Designing an antibody Fv against a Klebsiella LysR regulator

The target is a LysR family transcriptional regulator from Klebsiella pneumoniae, possibly one domain of it. The site spans helices, loops and strands, with both acidic and basic patches.

Target: MREELDFKSLRFFSALYRLGNVSPAADALDISQPTGSLLLKKLRDHFADPLFVRVGQRMIPTPRADAIAPHHLDSSPACR

Starting Fv: VH: QVQLVQSGAEVKKPGASVKVSCKASGYTNTNYIIHWVRQAPGQGLEWMGRIIFYDGNTKYAPRLQDRVTMTRDTSTSTVYMELSSLRSEDTAVYYCASSEGDPDYWGQGTTVTVSS VL: DVVMTQSPLSLPVTLGQPASISCKSSQSLDDGEGDTELNWFQQRPGQSPRRLIYQASSRAPGVPDRFSGSGSGTDFTLKISRVEAEDVGVYYCLQSLETPYLFGQGTRLEIK

Predicted complex (target, then binder):
């Protein structure tokens, strides 16, 4: 059985989707890069998908990640 | 075409503040990060901090965090770096740079001179 | 903080000869994704810096293939296979693993 995703993992997904790399995404959430990588692993396990793949300087979203992103990007502080 | 255009040179006295602007154009979204990097005459590069444009989230270098403030104006796509309590060692060229995407982009630099 | 140490600080080179610059970090720059968060920048006289290398060994767009980066963990090298006149300038390594981001001291490359 898969555990329910927590809010921290979803915020990390949104940060990674916007910023294009684990280090700046982790930095934006004030967590360590290793913690960010663990959250990405948790997301990958939950969705059974890589979600992001390295292309050049950026991690590029998969089609699965693109399908998820519209629901989570609007939870950012910019929506206050 | 992404461009970062900075405000002009400044001459300041010790104890004053300076506010340098960096206008970003050519981005199609707000998902970019602006870094500030300075270079004293004949010296190396010093990272000062960064601002994430979409939410204004900031982080500063510990050496400067008591004196530096970074802000953004979403209506003009402009970020600002303000350095207070200026000293002669703050004399430098100040650069803004974007790390989002390929290729990397740098502003032209802003010379700030702090003298009596 | 992840401190970066460069050597040499001054590098006189004969045109057409190779050049090599070392950079060492105070802790590993390997990230949890199998990449290495080490960058090399070039600053030509009177110009803004530009990125040459990202992820320790990947050339940025438009960078000539005579520039190469190598290394992992804490030890990194930038090599120029044949130095040209336009390569004069200062070279910096930068760690982008975690804030505060720190540059190496710079290596001034000059033609002797």
């Amino acid at each position: 059985m898969r555990e329910e995703l927590d809010f921290k993992s979803l915020r990390f997904f949104s940060a990674l989707y916007r910023l294009g790399n684990v280090s700046p995404a982790a930095d934006a959430l004030d967590i360590s890069q290793p913690t960010g990588s663990l959250l990405l692993k948790k997301l990958r396990d939950h969705f059974a998908d890589p979600l992001f793949v390295r292309v050049g300087q950026r991690m590029i979203p998969t089609p699965r990640a693109d399908a998820i992103a519209p629901h989570h990007l609007d939870s950012s502080p910019a929506c206050r | 075409q992404v461009q970062l255009v900075q405000s002009g040179a400044e001459v300041k006295k010790p104890g004053a503040s300076v506010k340098v602007s960096c206008k970003a154009s050519g981005y199609t979204n707000t998902n970019y990060i602006i870094h500030w990097v300075r270079q004293a005459p004949g010296q190396g590069l010093e990272w000062m901090g960064r601002i994430i444009f979409y939410d204004g989230n900031t982080k500063y270098a510990p050496r400067l965090q008591d004196r530096v403030t970074m802000t953004r104006d979403t209506s003009t796509s402009t970020v600002y770096m303000e350095l207070s309590s200026l000293r002669s060692e703050d004399t430098a060229v100040y650069y803004c740079a974007s790390s989002e995407g390929d290729p990397d982009y740098w502003g032209q630099g802003t010379t700030v001179t702090v003298s009596s | 903080d992840v401190v970066m140490t460069q050597s040499p600080l001054s590098l006189p080179v004969t045109l057409g000869q190779p050049a090599s610059i070392s950079c060492k970090s105070s802790q590993s720059l390997d990230d949890g994704e199998g990449d290495t968060e080490l960058n090399w920048f070039q600053q030509r006289p009177g110009q803004s810096p530009r990125r040459l290398i990202y992820q320790a060994s990947s050339r940025a767009p438009g960078v000539p293939d005579r520039f190469s980066g190598s290394g992992s963990g804490t030890d990194f090298t930038l090599k120029i296979s044949r130095v040209e006149a336009e390569d004069v300038g200062v070279y910096y390594c930068l760690q982008s693993l975690e804030t505060p981001y720190l540059f190496g001291q710079g290596t001034r490359l000059e033609i002797k």

Binder residues carry HC (heavy chain) or LC (light chain), numbered sequentially along each chain; unprefixed residues belong to the target. Initially, the HC meets R18, L19, D27 and D30, while the LC reaches Q33, R44 and R54. All structures and outcomes are computed predictions, with no experiment behind them. Each step alters the parent, the best design so far.

1. What HC R50F with HC D55N does, basically, is sharply reduce predicted binding. HC R50 forms a salt bridge with D27, whereas HC D55 has no steady contact. The variant cannot be placed reliably, plausibly because phenylalanine leaves D27 without that charged partner.

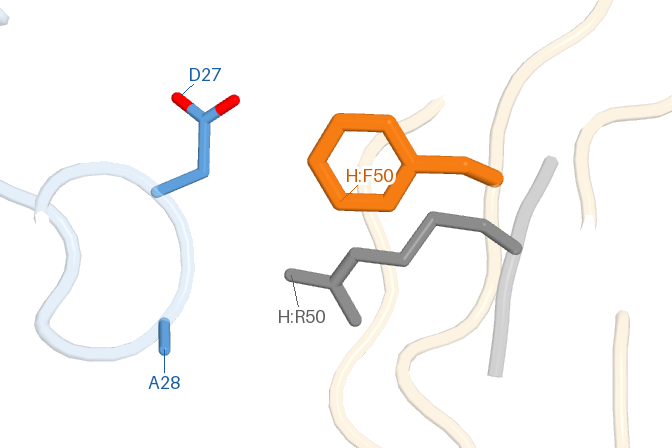
HC R50F beside target D27 and A28, with the old side chain gray, the new orange and the target blue. Throughout, dashed lines are the polar contacts of just the one model drawn; some don't hold up in repeat predictions, and the text doesn't count them.

2. In simulations, the variant with HC R50K and LC G32S is predicted to bind far less favorably than the parent. No dependable pose emerges. Lysine keeps the charge but may miss arginine's geometry at D27, or serine may disturb the loop near Q33 and S37.

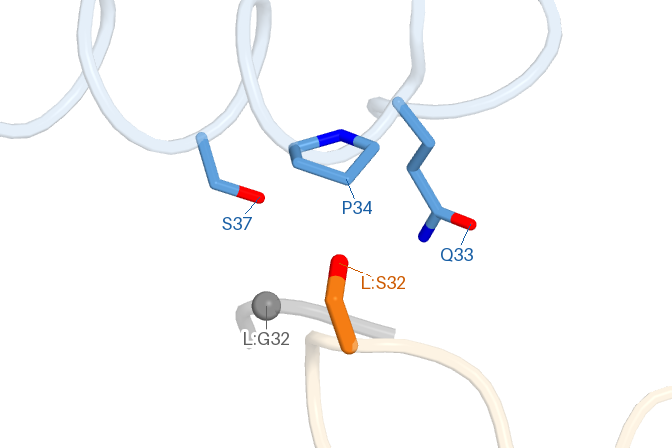
LC G32S beside target Q33, P34 and S37.

3. When LC D31V, LC Y54Q and LC T99V are applied, contact with the target should weaken greatly. Valine cannot reproduce the LC T99 side-chain hydrogen bond to D27, and the ring against G56 and Q57 disappears. LC D31 only grazes Q33 in the parent. The new pose is uncertain, as is the cause.

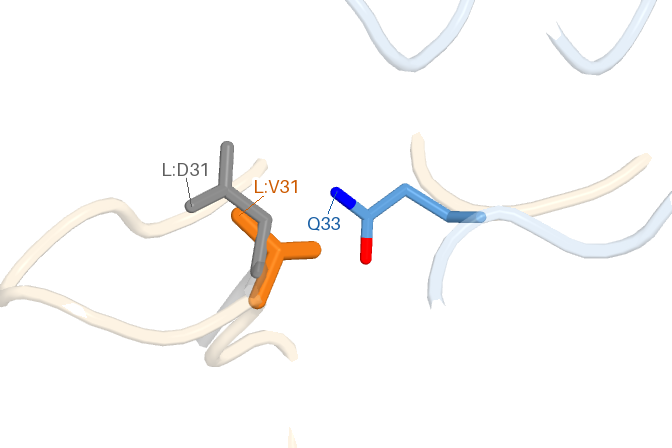
LC D31V near target Q33, overlaid on the parent's pose.

4. What HC Y54W with HC N57Q does is boost predicted binding. Tryptophan keeps the packing against R18 and extends to P77 and A78. Glutamine rests on A28 and hydrogen-bonds to its backbone, where asparagine hardly reaches. Both larger side chains may fill gaps, and this variant becomes the parent.

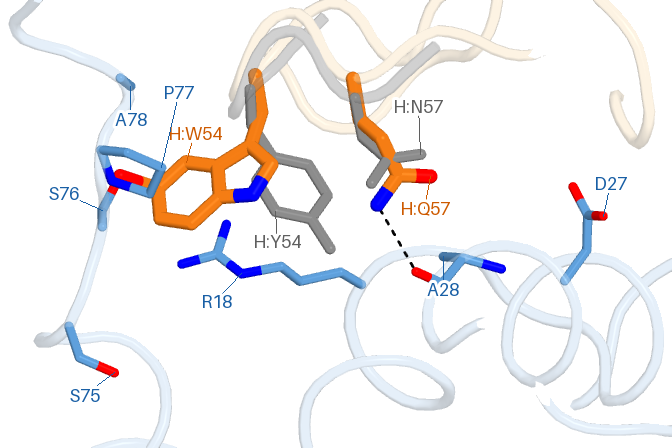
HC Y54W and HC N57Q with target R18, A28, P77 and A78.

5. The modelled variant with HC Q57N, HC G101A and LC D31K binds far less favorably. It has no reliable pose. Shortening HC Q57 probably forfeits the A28 bond, alanine may strain a backbone bonded to target Q57, and lysine reverses the charge beside Q33.

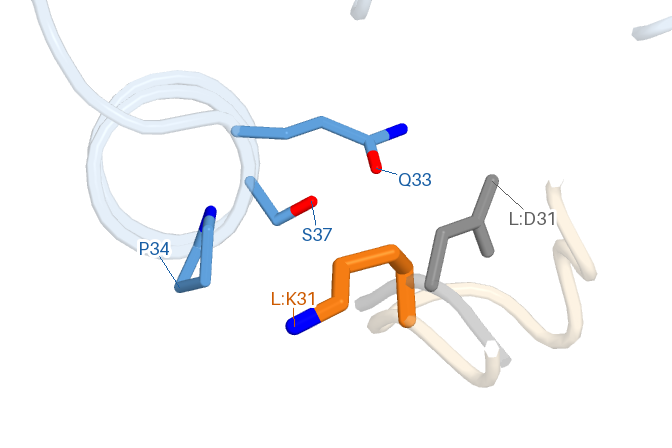
LC D31K beside target Q33, P34 and S37.

6. With LC G32L, LC Y54L and LC T99H, binding is expected to weaken greatly. The replaced residues supply, respectively, a backbone hydrogen bond to Q33, packing against G56 and Q57, and a hydrogen bond to D27. Without a trustworthy new structure, their effects cannot be separated.

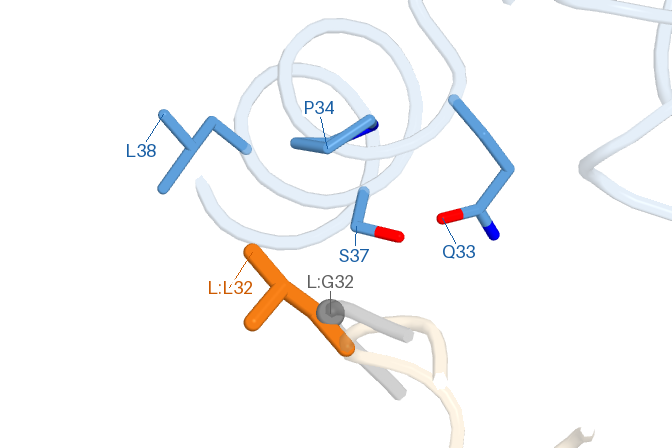
LC G32L among target Q33, P34, S37 and L38.

7. HC R50G with LC E33V sharply reduces predicted binding. Salt bridges to D27 and R44 both become impossible, as does the glutamate's hydrogen bond to S37. Losing charge pairs on both chains may explain why no clear pose appears.

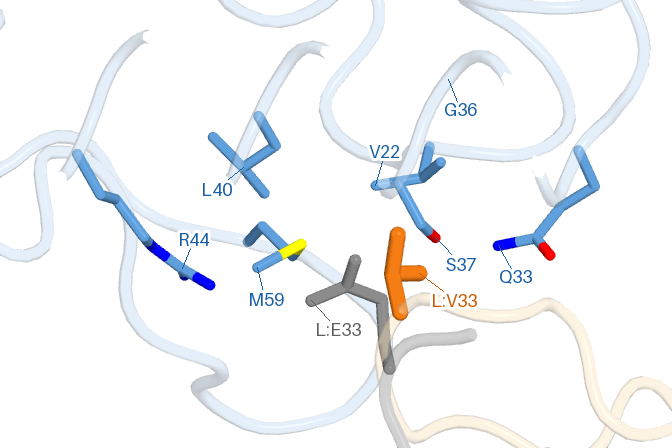
LC E33V near target V22, S37 and R44, overlaid on the parent's pose.

8. In simulations, the variant with HC I33V, HC R50L and LC D35N has far less favorable computed binding. It trims the side chain against L19 and neutralizes partners of D27 and R54. Its placement is unresolved, but lost charge pairing is again a likely cause.

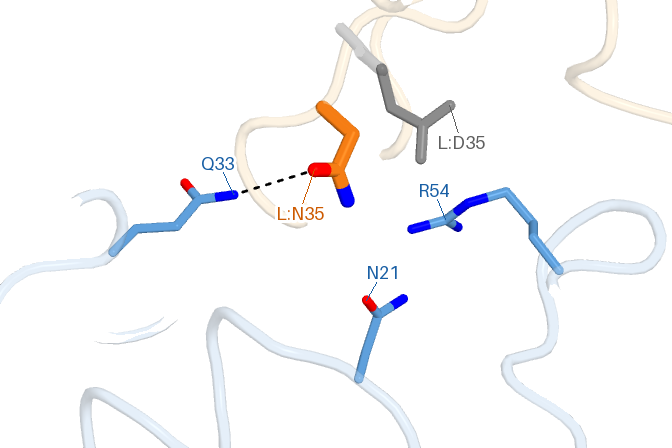
LC D35N beside target N21, Q33 and R54.

9. When HC N29S and HC D102G are applied, contact should weaken. HC position 29 has no steady contact either way, while glycine only brushes Q57, against which the aspartate packs. LC R51 also loses its hydrogen bond to Q57, so suspicion falls on HC D102G.

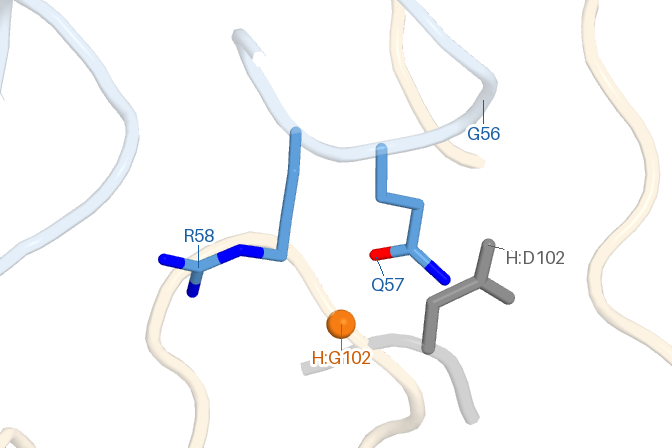
HC D102G beside target G56, Q57 and R58.

10. What HC W54Q with HC D102H does is cut predicted binding steeply. The broad ring against R18, P77 and A78 goes, and a bulkier residue replaces the aspartate at target Q57. Either could matter; the variant has no credible pose.

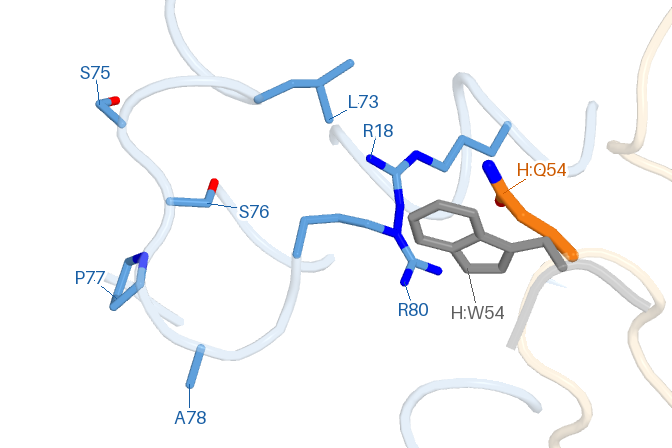
HC W54Q near target R18, P77 and A78.

11. The modelled variant with HC E100S, LC D35F and LC Y54R binds about as favorably as the parent, which stays. The pose shifts. Phenylalanine trades the R54 salt bridge for packing on R54, Q57, R58 and M59; arginine hydrogen-bonds to Q57; serine loses a backbone bond to R58. Gains and losses seem to cancel.

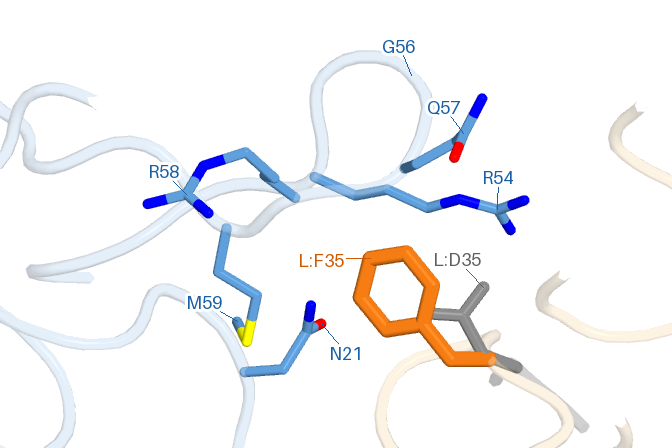
LC D35F with target R54, Q57, R58 and M59, the parent overlaid on the new pose.

12. With HC W54L, LC E33D and LC L97S, contact should weaken greatly. Each side chain shrinks, and the pose becomes indeterminate. Packing on R18 and Q33 probably thins, and aspartate, though still acidic, may fall short of S37 and R44.

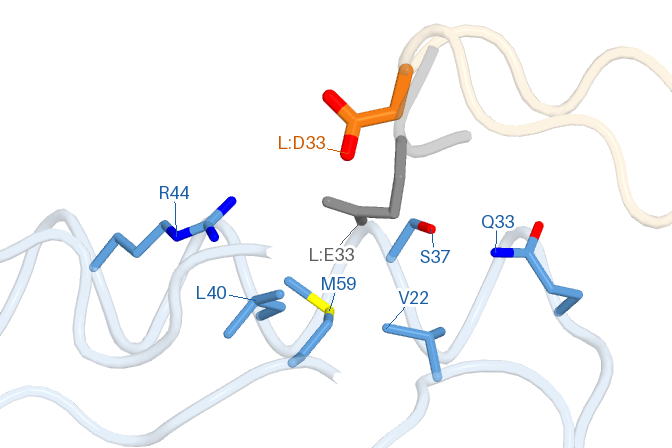
LC E33D near target V22, S37 and R44, overlaid on the parent's pose.

13. LC G32L with LC T99P boosts predicted binding, and both are carried forward. Each exchanges a hydrogen bond for nonpolar contact: leucine meets P34 and S37, while proline stays against D27. LC E37 gains a bond to S23, and HC W54 reaches L19. Leucine is thus tolerated here, suggesting that its companions matter in step 6.

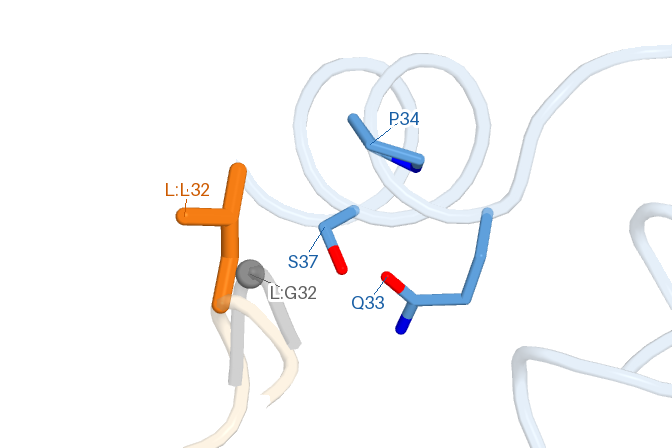
LC G32L beside target Q33, P34 and S37.

14. In simulations, the variant with HC Q57N and LC E37K is predicted to bind less favorably than the parent. Hydrogen bonds to the A28 backbone and to S23 give way to glancing contacts. Asparagine seems too short, and lysine cannot accept a hydrogen bond as glutamate does.

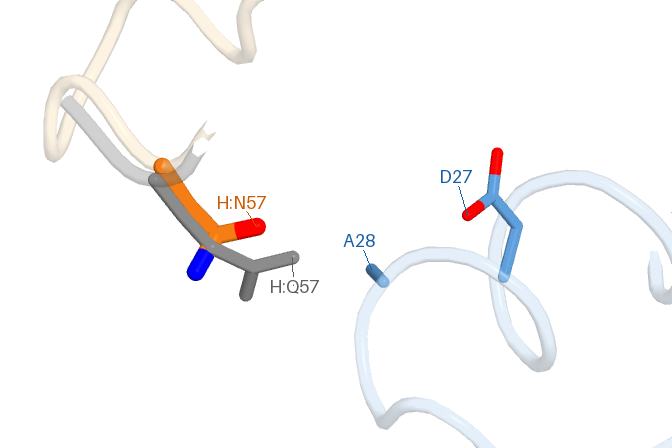
HC Q57N beside target D27 and A28.

15. When HC N31Q and LC Y54D are applied, contact should weaken greatly. HC N31 hydrogen-bonds to R18 and the D74 backbone, but glutamine holds neither, so extra length may spoil a close fit. Aspartate keeps the tyrosine's Q57 contact but loses G56, and could share the blame.

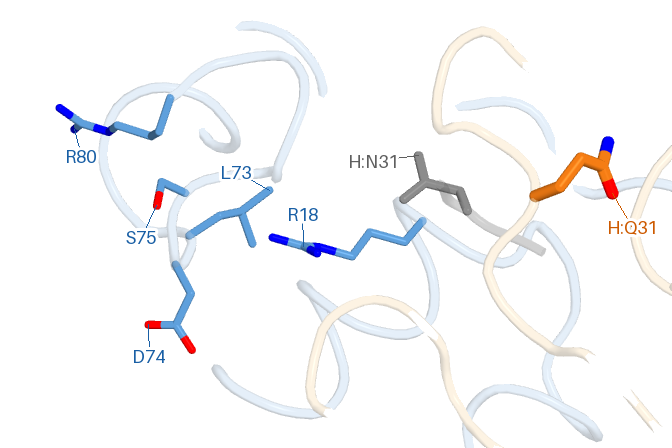
HC N31Q near target R18, D74 and S75.

16. What HC N29S, LC D31T and LC Y54S do together is boost predicted binding, giving a new parent. LC T31 still meets Q33 and LC S54 still meets Q57, but contacts with S75, G56 and P34 vanish, along with the LC E33 salt bridge to R44. The contacts do not explain this gain.

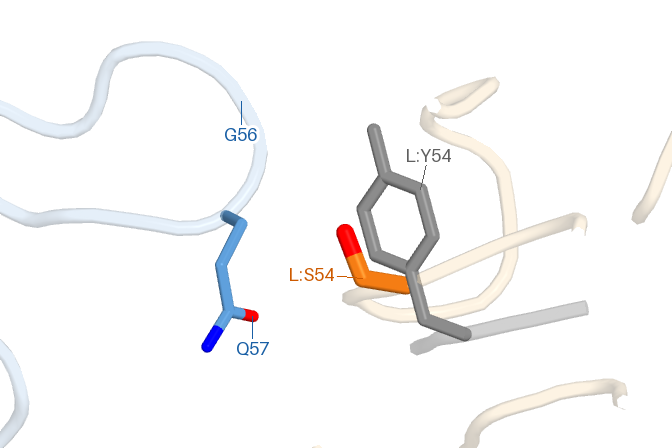
LC Y54S beside target G56 and Q57.

17. The variant with HC W54Y and LC E37K is expected to bind less favorably than the parent. Tyrosine adds a hydrogen bond to R18 but leaves L19, and lysine again loses the S23 bond. The shared result with step 14 suggests that LC E37 is useful, without isolating it.

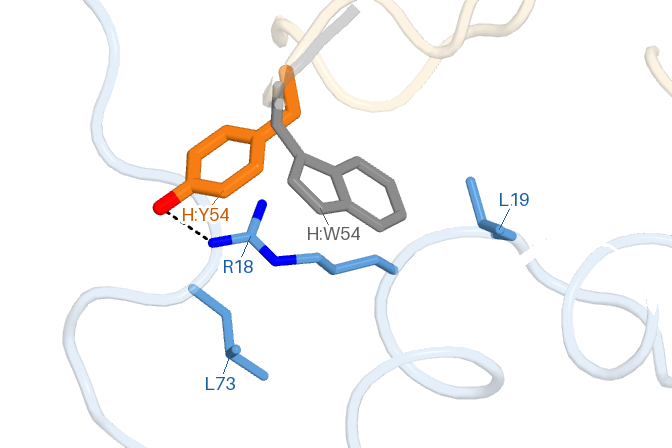
HC W54Y beside target R18, L19 and L73.

18. With HC I33V, LC T31S and LC L97Y, binding is expected to persist roughly unchanged, and the parent stays. Valine still touches L19, serine loosens from Q33, and tyrosine adds a hydrogen bond there. S23 swaps its LC E37 bond for one to the LC S96 backbone, apparently an even trade overall.

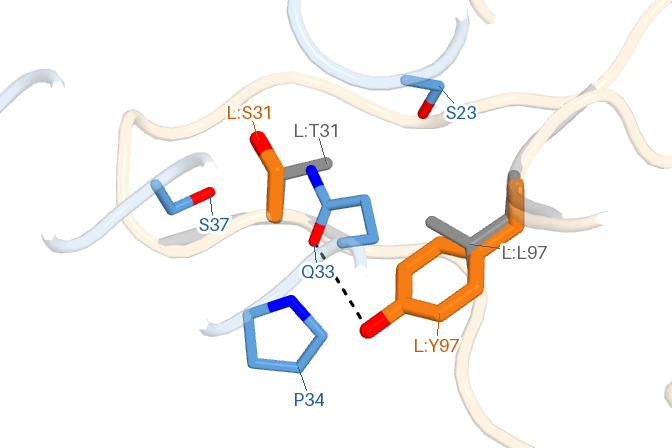
LC L97Y and LC T31S with target S23, Q33, P34 and S37.

The best design comes from step 16 and is predicted to bind far better than the start, with a confidently modelled interface. It carries HC N29S, HC Y54W, HC N57Q, LC D31T, LC G32L, LC Y54S and LC T99P.

Final Fv: VH: QVQLVQSGAEVKKPGASVKVSCKASGYTSTNYIIHWVRQAPGQGLEWMGRIIFWDGQTKYAPRLQDRVTMTRDTSTSTVYMELSSLRSEDTAVYYCASSEGDPDYWGQGTTVTVSS VL: DVVMTQSPLSLPVTLGQPASISCKSSQSLDTLEGDTELNWFQQRPGQSPRRLISQASSRAPGVPDRFSGSGSGTDFTLKISRVEAEDVGVYYCLQSLEPPYLFGQGTRLEIK

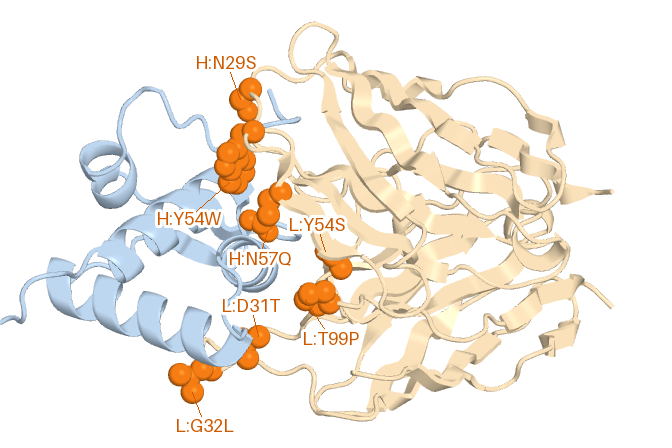
The final complex, with the target pale blue, the binder pale orange and changed side chains as orange spheres.

Because changes always come in groups, individual preferences remain inferences. On the HC, the predictions favor positive charge facing D27 and D30 (HC R50, HC K59), a broad aromatic over R18 and L19 (HC W54), and amides of suitable length: short HC N31 at R18, longer HC Q57 at A28. They also favor keeping HC D102 against target Q57.

On the LC, they favor nonpolar LC L32 and LC P99 together, glutamates LC E33 and LC E37 bonding to S37 and S23, and LC D35 opposite R54, although phenylalanine there is tolerated in one combination. LC position 54 needs no ring. Above all, the predictions argue against replacing HC R50, and also against shrinking HC W54 or LC E33, or reversing the charge of LC E37.